# Editing a minibinder against human Hikeshi

The target is human Protein Hikeshi (HIKESHI).

Target sequence: MFGCLVAGRLVQTAAQQVAEDKFVFDLPDYESINHVVVFMLGTIPFPEGMGGSVYFSYPDSNGMPVWQLLGFVTNGKPSAIFKISGLKSGEGSQHPFGAMNIVRTPSVAQIGISVELLDSMAQQTPVGNAAVSSVDSFTQFTQKMLDNFYNFASSFAVSQAQMTPSPSEMFIPANVVLKWYENFQRRLAQNPLFW

Starting minibinder sequence: SVEELAEEIRLALYYVQRIYERAKKLLEQGDVEKALRRLQLAYKWAKIALERAQELGLTELIEEAQELIQQIEELMEKIRESQ

Predicted starting complex, target first:
Amino acid sequence: MFGCLVAGRLVQTAAQQVAEDKFVFDLPDYESINHVVVFMLGTIPFPEGMGGSVYFSYPDSNGMPVWQLLGFVTNGKPSAIFKISGLKSGEGSQHPFGAMNIVRTPSVAQIGISVELLDSMAQQTPVGNAAVSSVDSFTQFTQKMLDNFYNFASSFAVSQAQMTPSPSEMFIPANVVLKWYENFQRRLAQNPLFW
Amino acid sequence: SVEELAEEIRLALYYVQRIYERAKKLLEQGDVEKALRRLQLAYKWAKIALERAQELGLTELIEEAQELIQQIEELMEKIRESQ
């Protein structure tokens, strides 16, 4: 069904079902989040003729939820990147979530997915500046993924003083991983679509 | 992995089960139209889950999906007979 990803965090794949056609992911410490990826996991699609309207909710200064329509995911476009950093003081949108997910936790926001008919979705207008250009979105997301890969791979690096020679063991010098990382970042900055 | 695909199917069947239980409660309250809409959605997802489980040869999930589809079909048939 659905996935929700924030750079530097574990992917969420178990949405809370709050109605038959409405699903929610909690975003703790949402003030530190600039972008969120909402996607279909790929095994269970939307039913034919249906898709998902994606909403962002954060508590206002009074702890009341403010809901904003970010955009859509469909079987034809099963993933989208949304910029949420500029939305934390914006006006609410018309939304289908009502009182079902009123949470008064000051630091927790929510991503809401409403499963709807495609015809109904076509009449909805997302909040301005929630959609990120695919070029900028891919560049930022890819940089965060590369940072994650570099940090992971570097955790397996050992100094030559810590190693015992083994004829069957192969090693990757840590600087090779760094050179690949820096080269990939440079190429991506020059041409975000080179991949 | 097959395990990750199986977990997605299992989660979908969990969602379908909850929709089915809600539809049963709505029928007890006399809300036939609301119950039928929920059952129709549950049916669509259960059929997709069955198809995916069959494609992957996941025997236990095939059986779970088939049982849930049968329950949904029986309840929808009862609604049609009472109208």

However plausible they look, all structures and binding effects here are computed predictions, not measurements.

## Tyr14Glu and Glu51Tyr

Binder Tyr14, on the first helix, and Glu51, on the second, have no consistent contact with the target. Carrying Tyr14Glu and Glu51Tyr, the binder forms a predicted interaction far weaker than that of the starting design, which remains the incumbent. Neither new residue engages the target, so contacts do not explain the loss.

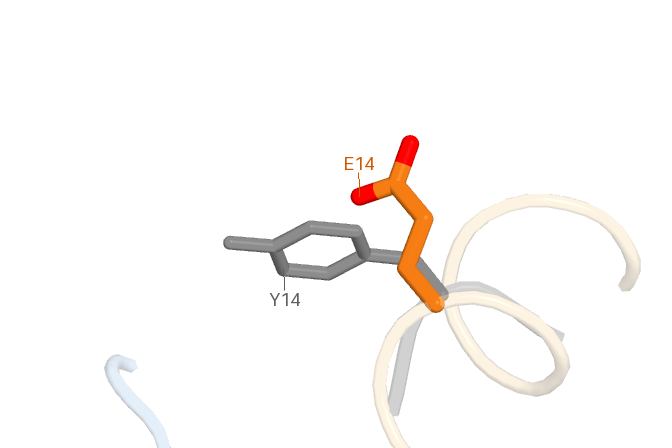
Tyr14Glu, with the old side chain gray and the new one orange; target residues, otherwise blue, are too distant to appear. The close-ups each come from a single predicted structure, whose polar contacts are dashed; some don't hold up in repeat predictions, and the text doesn't count them.

## Tyr14Glu

This variant isolates the exchange of the noncontacting aromatic ring for an acid. When you put Tyr14Glu into the binder, predicted affinity falls, and the incumbent stays. Glu14 finds no lasting partner, and binder Leu41 loses touch with target Asp21, suggesting an indirect effect.

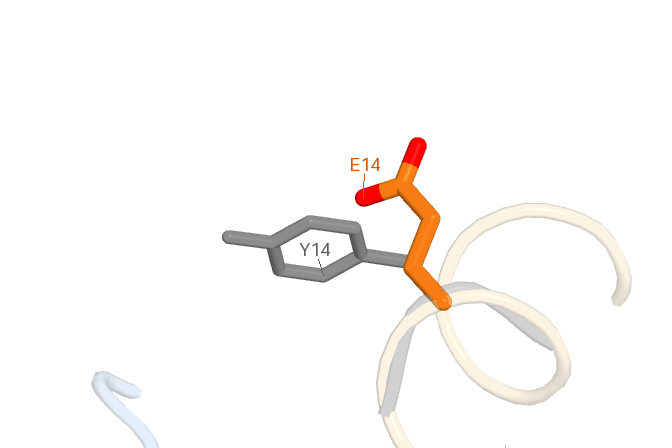
Tyr14Glu, with no target residue near enough to draw.

## Tyr14Glu and Lys44Arg

Tyr14Glu now accompanies an edit to second-helix Lys44, which rests against target Pro47. The modelled complex binds far less tightly than the incumbent's, and both edits are dropped. Arg44 keeps the proline contact, Glu14 stays unengaged, and binder Leu41 loses target Glu20. Since Tyr14Glu alone costs less, the bulkier arginine tip may add a penalty.

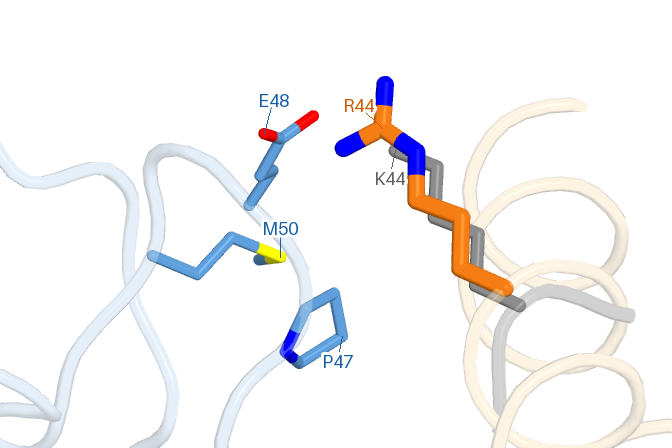
Lys44Arg beside target Pro47, Glu48 and Met50.

## Leu11Arg

Binder Leu11, on the first helix, lies against target Ala14. With Leu11Arg, predicted affinity increases, and this variant becomes the incumbent. Arg11 retains the Ala14 contact and hydrogen-bonds to the backbone of target Thr13. Its hydrocarbon stem probably stands in for leucine while its polar tip reaches the loop.

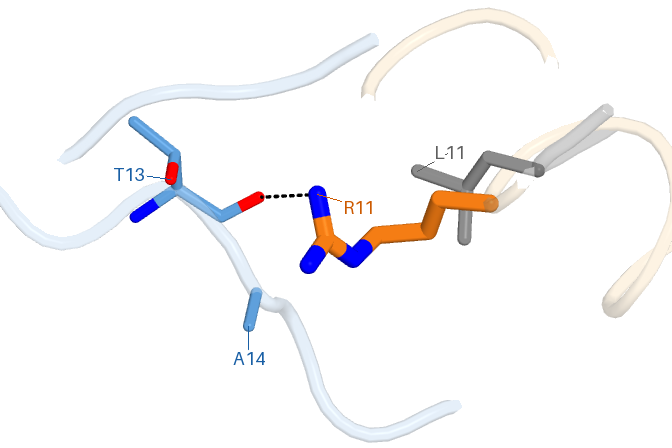
Leu11Arg beside target Thr13 and Ala14.

## Arg11Leu, Tyr14Glu and Arg37Met

Binder Arg11 touches target Thr13 and Ala14, whereas Tyr14 and second-helix Arg37 have no regular partners. Carrying Arg11Leu, Tyr14Glu and Arg37Met, the binder forms a much weaker predicted interaction, so the incumbent stands. Leu11 keeps only Ala14, Glu14 grazes target Gln17, and Met37 remains unengaged. Backbone hydrogen bonds disappear between position 11 and Thr13 and between binder Arg18 and Gln17, plausibly contributing to the loss.

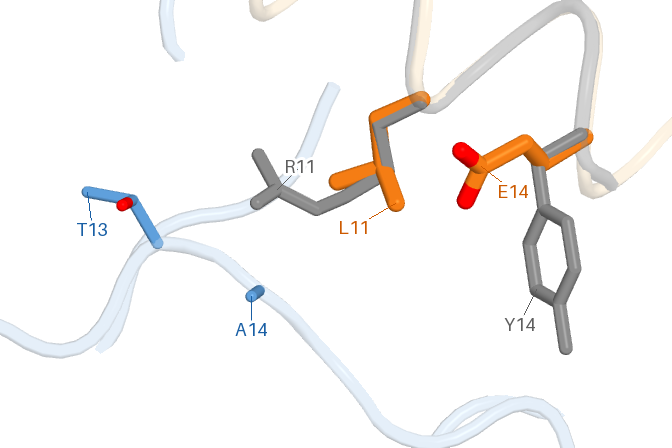
Arg11Leu and Tyr14Glu, with target Thr13 and Ala14.

## Ala12Gly, Tyr14Glu and Arg38Ala

On the binder, first-helix Ala12 nestles against target Met1 and Ile44, Tyr14 has no partner, and second-helix Arg38 forms a salt bridge with target Glu20. When you put in Ala12Gly, Tyr14Glu and Arg38Ala, predicted affinity rises, and all three join Arg11 in the incumbent.

Gly12 and Ala38 only brush their former partners, and Glu14 stays free. Binder Glu8 loses its packing against Met1 and Ile44, and Arg18 its bond to the target Gln17 backbone. These losses do not explain the gain. Smaller side chains may let the helices settle differently, but no single edit can take the credit.

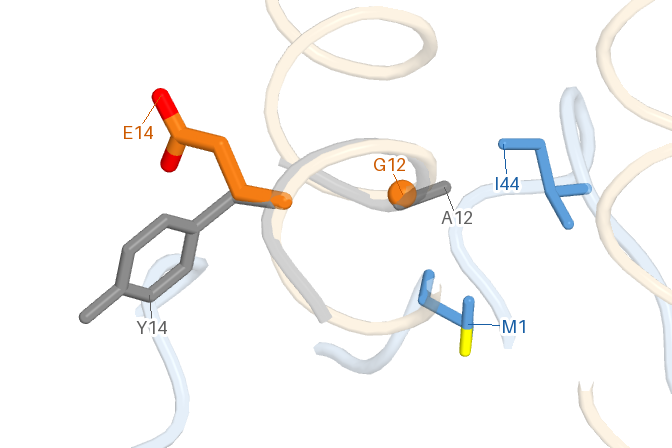
Ala12Gly and Tyr14Glu, with target Met1 and Ile44.

## Gly12Ala and Lys44Ile

Binder Gly12 skims target Met1 and Ile44, while Lys44 leans on target Pro47. The complex with the Gly12Ala and Lys44Ile variant is predicted to bind less tightly, leaving the incumbent in place. Ala12 and binder Glu8 regain their packing, the new isoleucine keeps Pro47, and binder Leu41 reaches target Glu20, but binder Arg18 loses target Gln17. Extra contact need not mean a better fit, and either edit could be responsible.

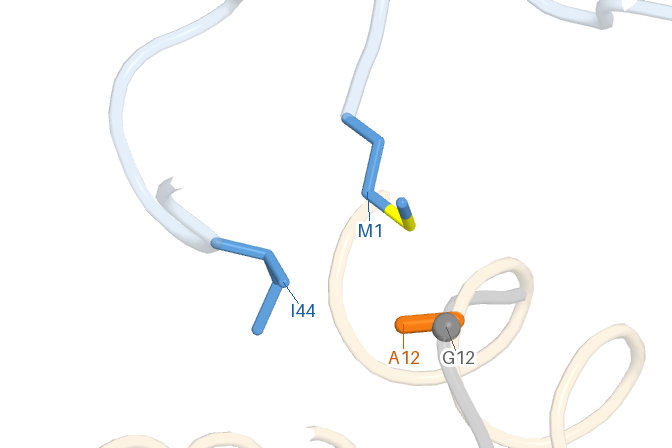
Gly12Ala beside target Met1 and Ile44.

## Ala38Lys

Binder Ala38 makes only glancing contact with target Glu20. With Ala38Lys, predicted affinity decreases sharply, so alanine stays. Lys38 forms salt bridges with target Glu20 and Asp21, while binder Leu41 loses Asp21. Binder Leu5 and Arg22 gain contact with target Thr43 and Glu20, respectively. A long, charged side chain may crowd this loop or pay too much to shed water, consistent with the earlier gain when Arg38 is removed.

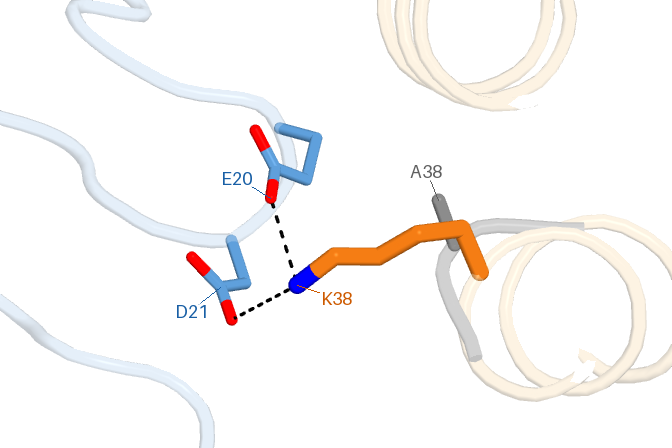
Ala38Lys beside target Glu20 and Asp21.

## Arg11Met and Leu26Arg

In the incumbent, Arg11 now touches only target Ala14, and Leu26, farther along the first helix, has no stable contact. Carrying Arg11Met and Leu26Arg, the binder forms a predicted interaction that roughly matches the incumbent's, and neither edit is kept. Met11 lies against target Thr13 and Ala14, while Arg26 forms a salt bridge with target Glu20, which binder Arg22 also contacts. The edits may each be neutral or may cancel out.

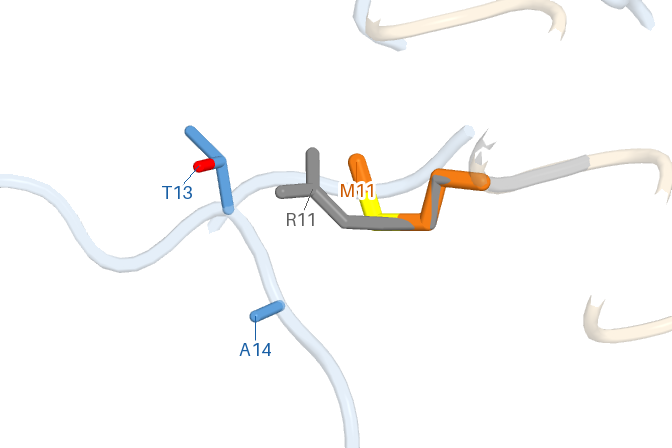
Arg11Met beside target Thr13 and Ala14, with the old binder overlaid on the new pose.

## Leu5Arg

Binder Leu5, early in the first helix, just reaches target Thr43. When you put Leu5Arg into the binder, predicted affinity rises, giving a new incumbent. Arg5 touches Thr43 just as lightly, but binder Glu8 regains its packing against target Met1 and Ile44. Arginine, about a helical turn from Glu8, may help position that acid.

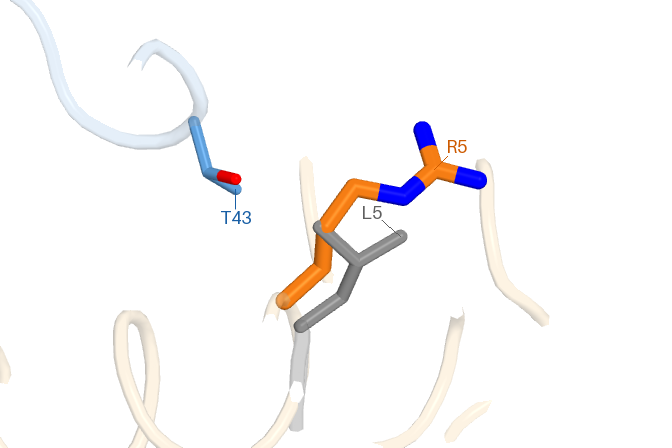
Leu5Arg beside target Thr43.

## Arg5Leu, Gly12Ala and Lys47Arg

Binder Arg5 grazes target Thr43, while Gly12 and second-helix Lys47 currently lack persistent contacts. The complex with the Arg5Leu, Gly12Ala and Lys47Arg variant is expected to bind less tightly, and the incumbent holds. Leu5 still grazes Thr43, Ala12 meets target Met1 and Ile44, and Arg47 stays free. Binder Tyr15 loses a backbone hydrogen bond with target Gln17. Undoing the favorable Leu5Arg probably accounts for some of the decline.

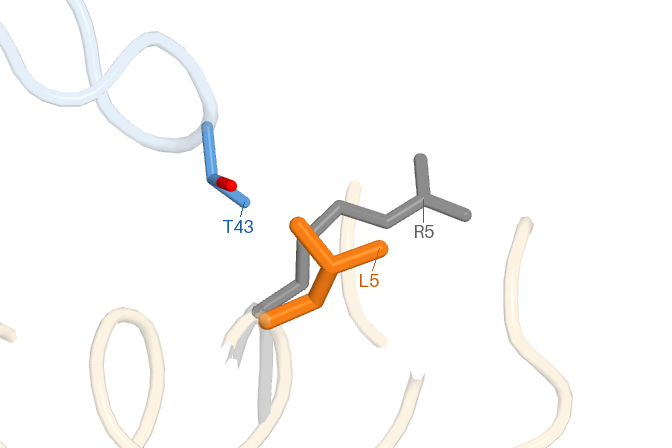
Arg5Leu beside target Thr43.

## Leu41His, Lys44Trp and Trp45Tyr

On the binder's second helix, Leu41 contacts target Asp21 and Met50, and Lys44 contacts target Pro47. Binder Trp45 sits among target Met1, Phe23, Pro47 and Val115 and hydrogen-bonds to the Pro45 backbone. With Leu41His, Lys44Trp and Trp45Tyr, predicted affinity decreases greatly, and the incumbent is retained. The variant cannot be placed reliably, so its contacts are unknown. Losing the large indole from a hydrophobic patch is a plausible cause, though it is not isolated here.

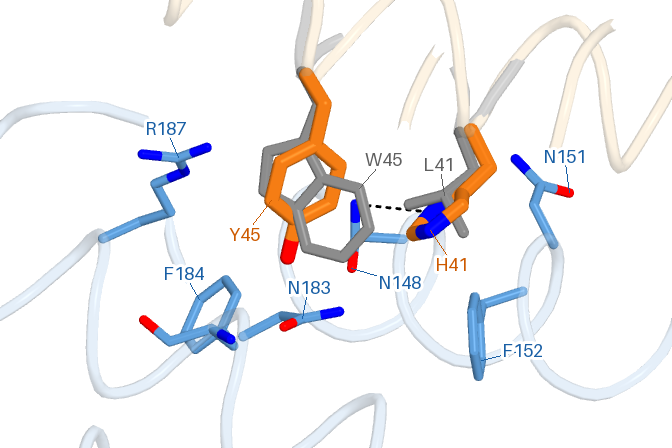
Trp45Tyr and Leu41His, with the old binder overlaid on the new pose and target Asn148, Asn151, Phe152, Asn183, Phe184 and Arg187 drawn.

## Arg5Leu, Gly12Ala and Ile19His

First-helix Ile19 rests on target Glu20, binder Arg5 brushes target Thr43, and Gly12 has no firm contact. Carrying Arg5Leu, Gly12Ala and Ile19His, the binder forms a far weaker predicted interaction, and the edits are discarded. No trustworthy binding arrangement emerges. The same two reversions cost less alongside Lys47Arg, hinting that polar histidine substitutes poorly for isoleucine.

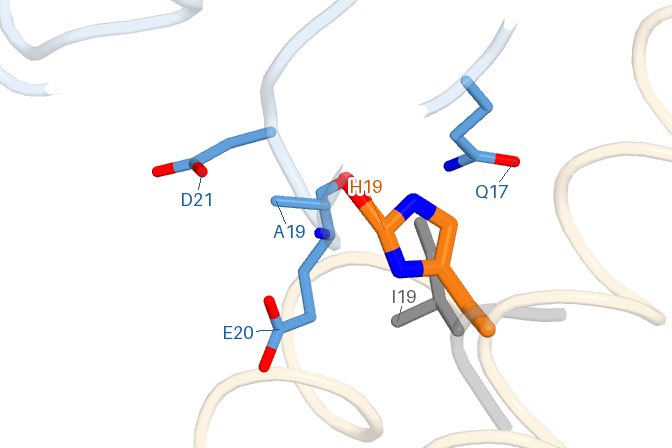
Ile19His with target Gln17, Ala19, Glu20 and Asp21.

## Arg5Leu, Gly12Ala and Tyr15Trp

The same reversions accompany an edit to first-helix Tyr15, which contacts target Met1, Gln17 and Phe23 and makes backbone hydrogen bonds with Ala15 and Gln17. The modelled complex binds far less tightly, so the incumbent remains.

Trp15 keeps the packing but neither bond, and binder Glu8 loses its bonds to the backbone of target Met1 and Ile44. Added contacts, including Leu5 with target Thr43 and Ala12 with Ile44, do not compensate. The larger ring may disturb the hydrogen-bond geometry, although the reversions could share the blame.

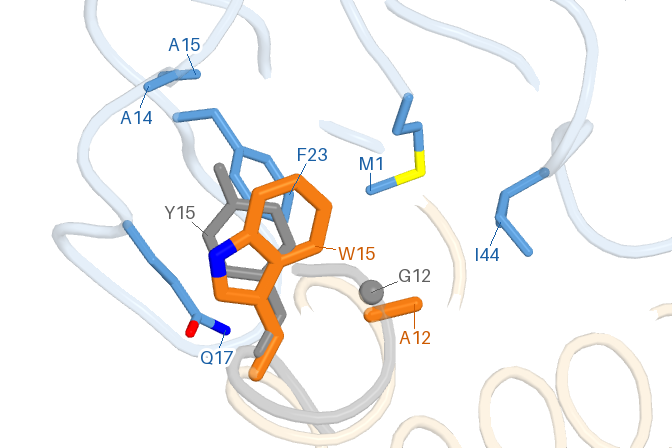
Tyr15Trp and Gly12Ala with target Met1, Ala14, Ala15, Gln17, Phe23 and Ile44.

## Leu5Arg, Leu11Arg, Ala12Gly, Tyr14Glu and Arg38Ala together

The best design carries these five edits. Its interface is confidently modelled, and it is predicted to bind far better than the start.

Final sequence: SVEERAEEIRRGLEYVQRIYERAKKLLEQGDVEKALRALQLAYKWAKIALERAQELGLTELIEEAQELIQQIEELMEKIRESQ

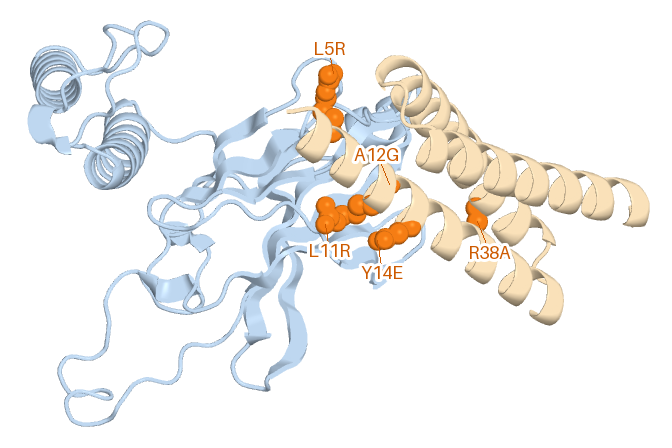
The final complex, with the target pale blue, the binder pale orange and the side chains that differ from the start as orange spheres.

## What Hikeshi wants from a binder

The predictions favor keeping binder Tyr15 and Trp45, aromatics that both cover target Met1 and Phe23 and hydrogen-bond to nearby backbone. Binder Glu8 and Arg52 supply polar groups for the backbone around target Thr43, while aliphatic Ile9, Ile19, Leu41 and Ile48 provide the surrounding packing. Several of these roles rest on modelled contacts alone.

Arginine is favored over leucine at binder positions 5 and 11, and alanine over lysine at 38. Glycine at 12 accompanies the better designs but is never tested alone. Glu14 may be merely a passenger, since it lowers predicted affinity by itself.

The predictions argue against combinations that replace binder Tyr15, Ile19 or Trp45, and against chasing salt bridges with target Glu20 and Asp21, since neither variant that introduces a basic side chain there improves on its incumbent.